Interviewer: The starting design is a 64-residue minibinder against a PglD N-terminal domain-containing protein.

Target: MKILITGGNSAKALKLLKAFPNHFVLLGDYGDVPSVLTEKYGFASFGTLNKESIAHIFLNFCITESIDCIIPLKEFELEPLAKSAVLFDEYNIQVLLPDAAVIADFIDQDNQAFANFAIFIDGTCIYSTAEIPGKPTHQPLNGIYGYNENSNELKLFTI

Starting binder: MNRIVRAARDAKQRAGEPEEQLDLFIANPVMRESFKKNPFESEEDKREYMRAFLDVLLDELAEQ

Co-folded model of the target and the binder:
Amino acid sequence: MKILITGGNSAKALKLLKAFPNHFVLLGDYGDVPSVLTEKYGFASFGTLNKESIAHIFLNFCITESIDCIIPLKEFELEPLAKSAVLFDEYNIQVLLPDAAVIADFIDQDNQAFANFAIFIDGTCIYSTAEIPGKPTHQPLNGIYGYNENSNELKLFTI
Amino acid sequence: MNRIVRAARDAKQRAGEPEEQLDLFIANPVMRESFKKNPFESEEDKREYMRAFLDVLLDELAEQ
Repeated sequence: MKILITGGNSAKALKLLKAFPNHFVLLGDYGDVPSVLTEKYGFASFGTLNKESIAHIFLNFCITESIDCIIPLKEFELEPLAKSAVLFDEYNIQVLLPDAAVIADFIDQDNQAFANFAIFIDGTCIYSTAEIPGKPTHQPLNGIYGYNENSNELKLFTI
Repeated sequence: MNRIVRAARDAKQRAGEPEEQLDLFIANPVMRESFKKNPFESEEDKREYMRAFLDVLLDELAEQ
């Protein structure tokens, strides 16, 4: 599987690489990116940021790069991509986010510092840094979530 | 062995303290070339990014 993670010029995105050891990860960001390519990951530029055309830009990029799964980490990417997930699915591209109808419940309005993160694909936790609080109530859950062990709160992992 | 993995190995071999290892890693010519276009808003952001990258590469070395 080929996975696109946005916010690729960030420490947070690099920390996600260990969660996908059996896949190729493309770390993408706007503007210039590192000139690094390995057997397990690489970097790519989306060009100049245009917030008016997020879904269009990423659909074209994902088709061109043969991306199987996009994981957006920039807050401004979340709603446009969640709303377009059915369109992406028509091209066999999974948008790894909660449904657009509920995504607002998972946006961190308080800009919290989370000690832990977990990754869900179709309701399955494929990776976590610690024990996950509670049982997920929105099944199947999709996305990367930050949390603290003594909280019942899962919030989307963003940069 | 990939050039950036070698840069991480060299940093680990040349210093015992993690912050010294990071300094050596950042200064390595291979890393400077790979990141010569500065995509970071601050030196603090750059340092945290390079710390995370060094950790990724050292974990890869430990698995070999």

How does it sit?

Designer: On the binder's fourth helix, Tyr49, Ala52 and Phe53 gather around target Leu14. Its third helix lies along target Asp32 to Ser35, while binder Ile4 meets target Val36 and loop residue Pro39 meets target Asn9. All structures and binding outcomes here are computed, not measured. Each variant is made from the best design so far, the reference, and compared with it.

Interviewer: What does Leu57Tyr/Glu63Pro do?

Designer: It is expected to reduce affinity greatly. Both original fourth-helix residues only graze the target, at Tyr41 and Lys40 respectively, and the variant cannot be placed reliably. Added bulk or proline's disruption of the helix could be responsible.

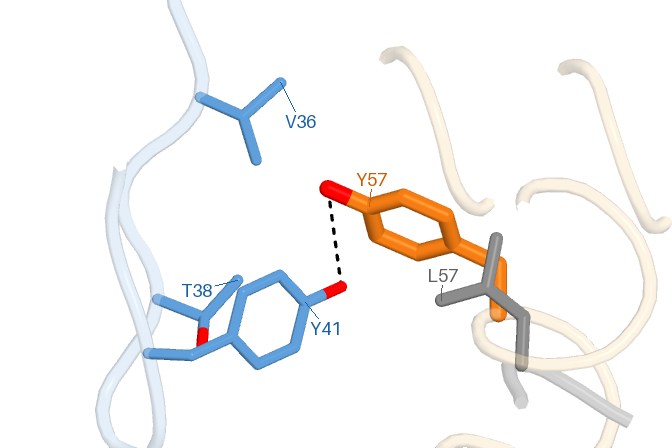
Leu57Tyr, with the old side chain gray, the new one orange, and target Val36, Thr38 and Tyr41 blue. Each close-up shows one of several predicted models, with close polar atoms joined by dashes; only those that persist from model to model count as bonds in the text.

Interviewer: And Val56Phe?

Designer: Predicted binding is essentially unchanged, so valine stays. On the fourth helix, valine skims target Leu14 and Leu17, whereas phenylalanine rests against Leu17, Lys18 and Tyr41. The fuller contact brings no evident benefit.

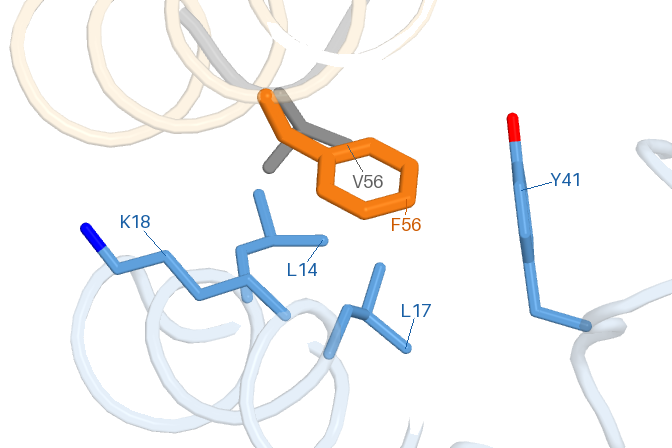
Val56Phe beside target Leu14, Leu17, Lys18 and Tyr41.

Interviewer: What about Phe40Ser/Tyr49Asp?

Designer: That is a large predicted loss. Binder Tyr49 originally covers target Asn9, Ser10 and Leu14, and loop residue Phe40 brushes Asn9. The variant sits differently: its Asp49 forms a salt bridge with target Lys15, and its Ser40 hydrogen-bonds to Lys15 and the Ala115 backbone. These polar contacts apparently cannot replace the aromatic packing.

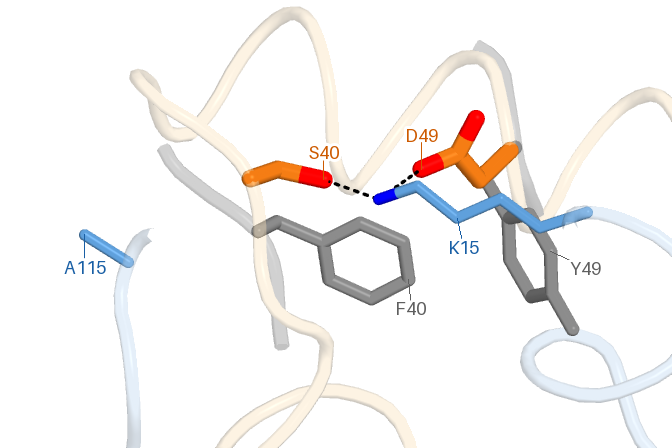
Phe40Ser/Tyr49Asp near target Lys15 and Ala115, with the old binder overlaid on the new pose.

Interviewer: How does Tyr49Ser/Val56Arg fare?

Designer: It is a far poorer predicted binder, with no dependable placement. Serine is probably too small to cover tyrosine's patch, and arginine brings charge toward target Leu14 and Leu17. Either could contribute.

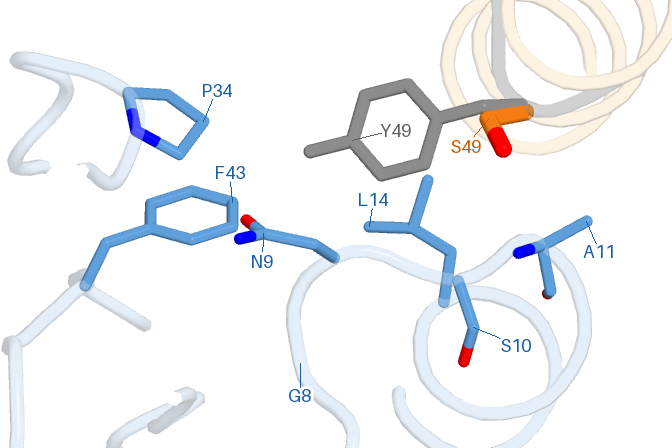
Tyr49Ser overlaid on the earlier pose, near target Asn9, Ser10 and Leu14.

Interviewer: And Phe35Tyr/Glu48Pro?

Designer: The predicted effect is negative. On the third helix, Tyr35 keeps phenylalanine's contact with target Pro34 and adds Val33, while binder Lys36 and Lys37 gain backbone hydrogen bonds to target Asp32. Position 48 still grazes target Ala11. The contacts don't explain the loss, though proline may strain the fourth helix.

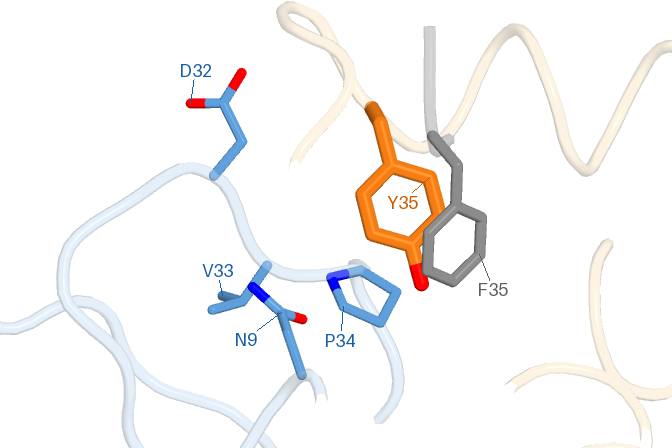
Phe35Tyr near target Asp32, Val33 and Pro34, with the old binder overlaid on the new pose.

Interviewer: What happens with Lys37Asn/Leu57Lys?

Designer: It is computed to be strongly unfavorable. Binder Lys37 lies against target Asp32, which the shorter asparagine hardly reaches. Lys57 gains a hydrogen bond to target Tyr41, but binder Phe53 loses target Phe43. The lost packing may outweigh the new bond.

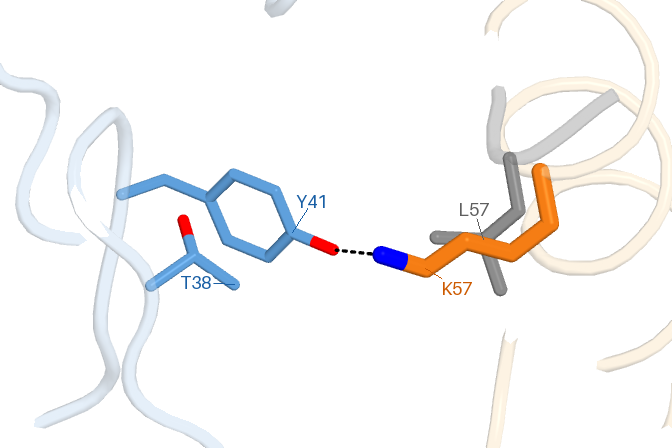
Leu57Lys beside target Thr38 and Tyr41.

Interviewer: And Ile4Leu/Tyr49His?

Designer: This is a predicted gain and becomes the reference. Histidine keeps a ring against target Asn9, Ser10 and Leu14. On the first helix, leucine trades isoleucine's packing against target Val36 for light contact with Val36 and Thr38. Binder Pro39 gains target Pro34, and Phe53 exchanges target Phe43 for Val36. The smaller ring may let the binder settle better, but neither mutation is isolated.

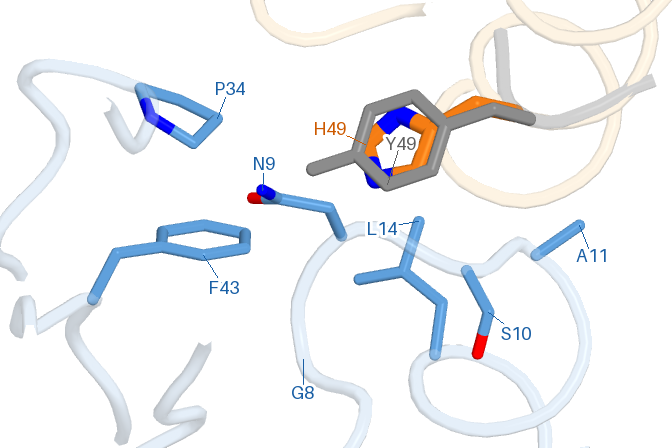
Tyr49His among target Asn9, Ser10, Leu14 and Phe43.

Interviewer: What does Ser34Ala do?

Designer: It is computed to be neutral and isn't kept. This third-helix position bonds to target Ser35 backbone to backbone, which alanine also manages. Binder Pro39 loses target Pro34 without apparent cost.

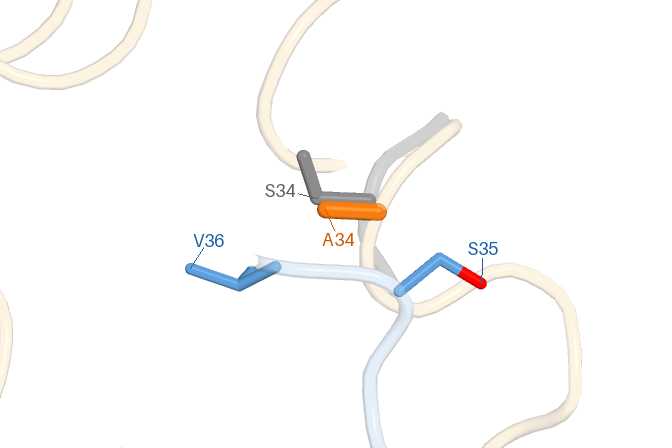
Ser34Ala beside target Ser35 and Val36.

Interviewer: How about Leu4Ile/Phe53Tyr?

Designer: The pair is expected to reduce affinity. Ile4 regains its packing against target Val36. Tyr53 keeps target Leu14 and Tyr41 and hydrogen-bonds to the latter, but loses Val36, while binder Ala52 loses Leu14. The hydroxyl may shift the helix on this hydrophobic patch, although position 4 could also matter.

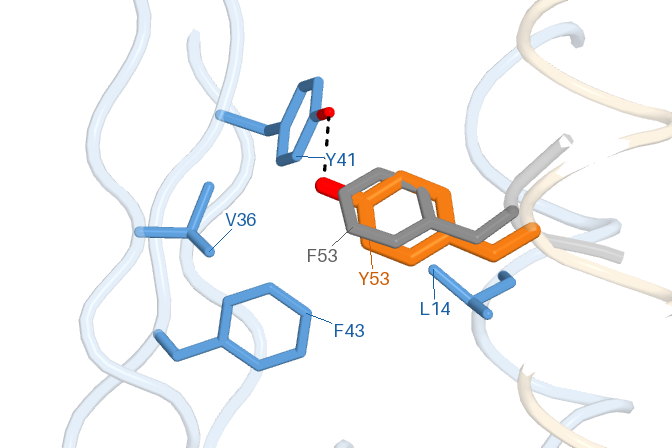
Phe53Tyr among target Leu14, Val36, Tyr41 and Phe43.

Interviewer: And Ser34Gln/Glu48Phe?

Designer: The predicted effect is strongly negative. In the reference, these positions bond to target Ser35 and brush Ala11, respectively. The variant's placement is too uncertain for contacts to explain the result.

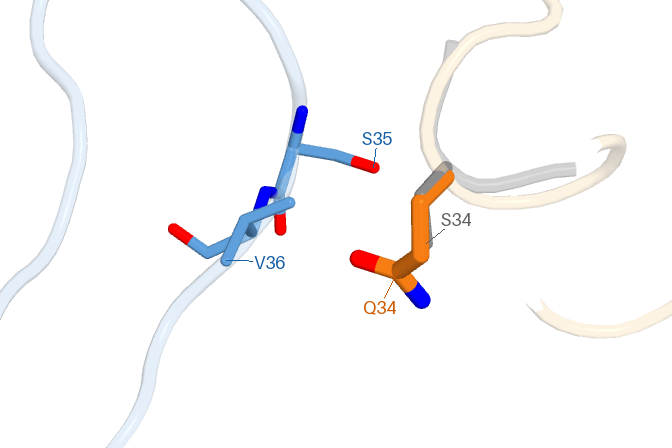
Ser34Gln beside target Ser35 and Val36.

Interviewer: What about Ser34Ala/Glu63Ala?

Designer: Expected affinity stays about level, and the reference stands. The backbone bond to target Ser35 survives, while position 63 loses its faint contact with target Lys40. Neither original side chain seems essential.

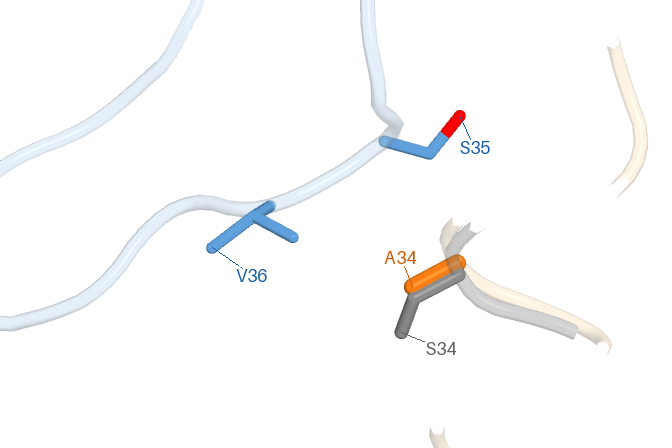
Ser34Ala with target Ser35 and Val36.

Interviewer: How does Pro39Lys fare?

Designer: It gives a much poorer predicted binder. Proline nestles against target Asn9 and Pro34, whereas lysine makes no lasting contact. Binder Asn38 picks up both partners, evidently without compensating. Proline's rigid ring probably supplies both packing and loop shape.

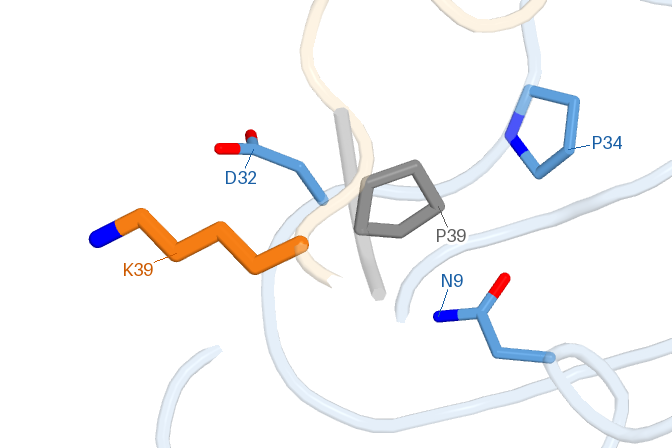
Pro39Lys near target Asn9, Asp32 and Pro34.

Interviewer: And Leu4Tyr?

Designer: It is expected to enhance affinity and is carried forward. Tyrosine lies against target Val36 and Thr38, which leucine only skims, suggesting that its longer reach and broad ring help. Elsewhere, binder Ser34 adds a hydrogen bond to the target Ser35 backbone, Pro39 reaches target Asp32, and His49 reaches target Phe43.

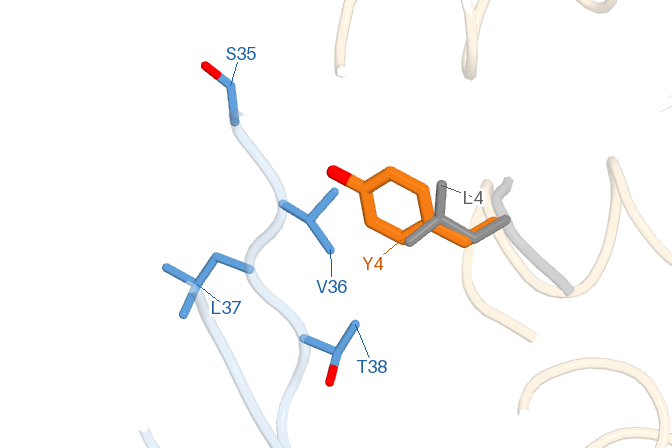
Leu4Tyr beside target Ser35, Val36, Leu37 and Thr38.

Interviewer: What happens with Ser34Tyr/Asn38Val?

Designer: The pair is computed to be favorable and becomes the reference. Tyr34 gives up serine's hydrogen bonds to target Ser35 and leans on target Pro34. In the loop, Val38 meets target Asn9 and Pro34, where asparagine had no persistent contact. Binder Lys37 gains target Val33 and Pro34, and His49 hydrogen-bonds to the Asn9 backbone. Binder Tyr4, Phe35 and Pro39 lose target Thr38, Pro34 and Asp32, respectively. Enclosing the target's nonpolar proline plausibly outweighs those losses, but the credit belongs to the pair.

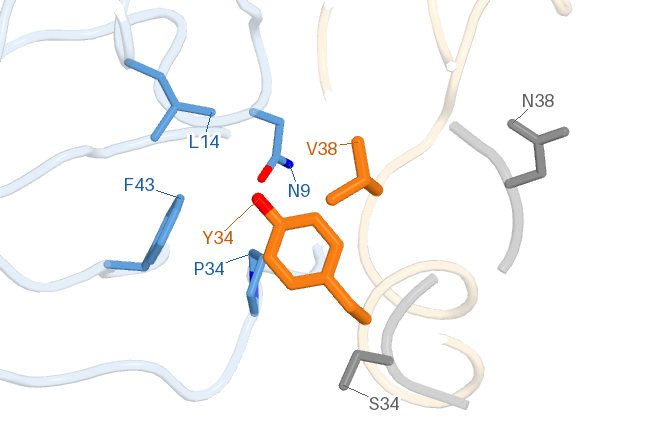
Ser34Tyr/Asn38Val near target Asn9, Pro34 and Phe43, with the old binder overlaid on the new pose.

Interviewer: And Phe53Tyr/Val56Met?

Designer: That is a predicted loss. In this reference, Phe53 rests on target Leu14, and Val56 on Leu14, Leu17 and Tyr41. Tyr53 adds packing and a hydrogen bond with Tyr41, but Met56 loses Leu14. Although binder Tyr34 gains target Phe43, Lys37 loses target Val33 and Pro34, and Pro39 loses target Asn9. Again the hydroxyl may disturb the fit, though methionine could too.

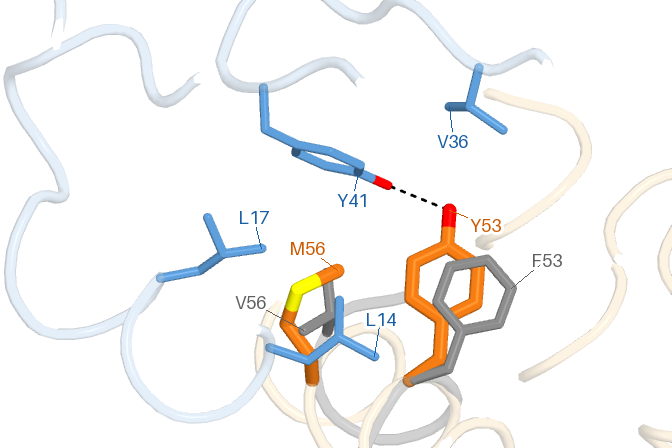
Phe53Tyr/Val56Met among target Leu14, Leu17, Val36 and Tyr41.

Interviewer: What about Asn2Leu/Lys37Arg?

Designer: It is expected to reduce affinity sharply. Lysine runs along target Asp32, Val33 and Pro34. Arginine keeps Val33, forms a salt bridge with Asp32 and hydrogen-bonds to Ser35, but leaves Pro34. Near the binder's N-terminus, Leu2 loses asparagine's slight contact with target Thr38. These changes don't readily explain so large a drop.

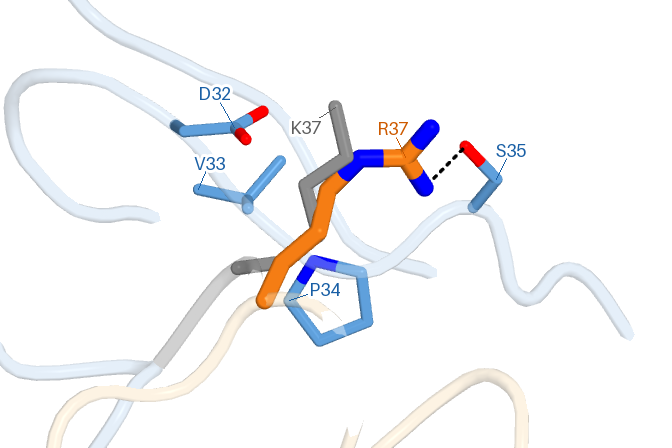
Lys37Arg beside target Asp32, Val33, Pro34 and Ser35.

Interviewer: Which design is best overall?

Designer: The one carrying Ile4Tyr/Ser34Tyr/Asn38Val/Tyr49His. It is a far better predicted binder than the start, with a confidently modelled interface.

Its sequence: MNRYVRAARDAKQRAGEPEEQLDLFIANPVMREYFKKVPFESEEDKREHMRAFLDVLLDELAEQ

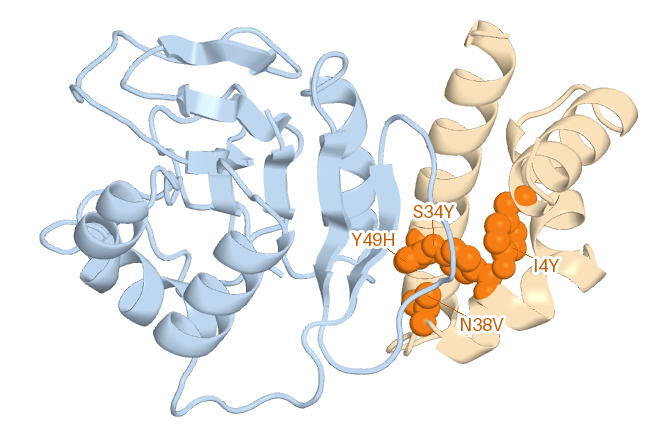
The final complex, with the target pale blue, the binder pale orange, and side chains that differ from the start as orange spheres.

Interviewer: So what does this target want from a binder?

Designer: The predictions favor close packing over added polar bonds. Around target Pro34 and Asn9, they favor aromatic Tyr34 together with nonpolar Val38, alongside the long side chain of Lys37 and rigid Pro39. Beside target Val36, tyrosine suits binder position 4 better than leucine. Around target Leu14, they favor a ring at 49, histidine in the best design, with small Ala52 and hydrophobic Phe53 and Val56. Binder Glu60 adds a hydrogen bond to target Tyr41.

The clearest thing to avoid is lysine in place of Pro39. The predictions also disfavor variants with serine or aspartate at 49, tyrosine at 53, replacements for Lys37 or Leu57, or proline in the fourth helix, although those warnings all rest on paired mutations.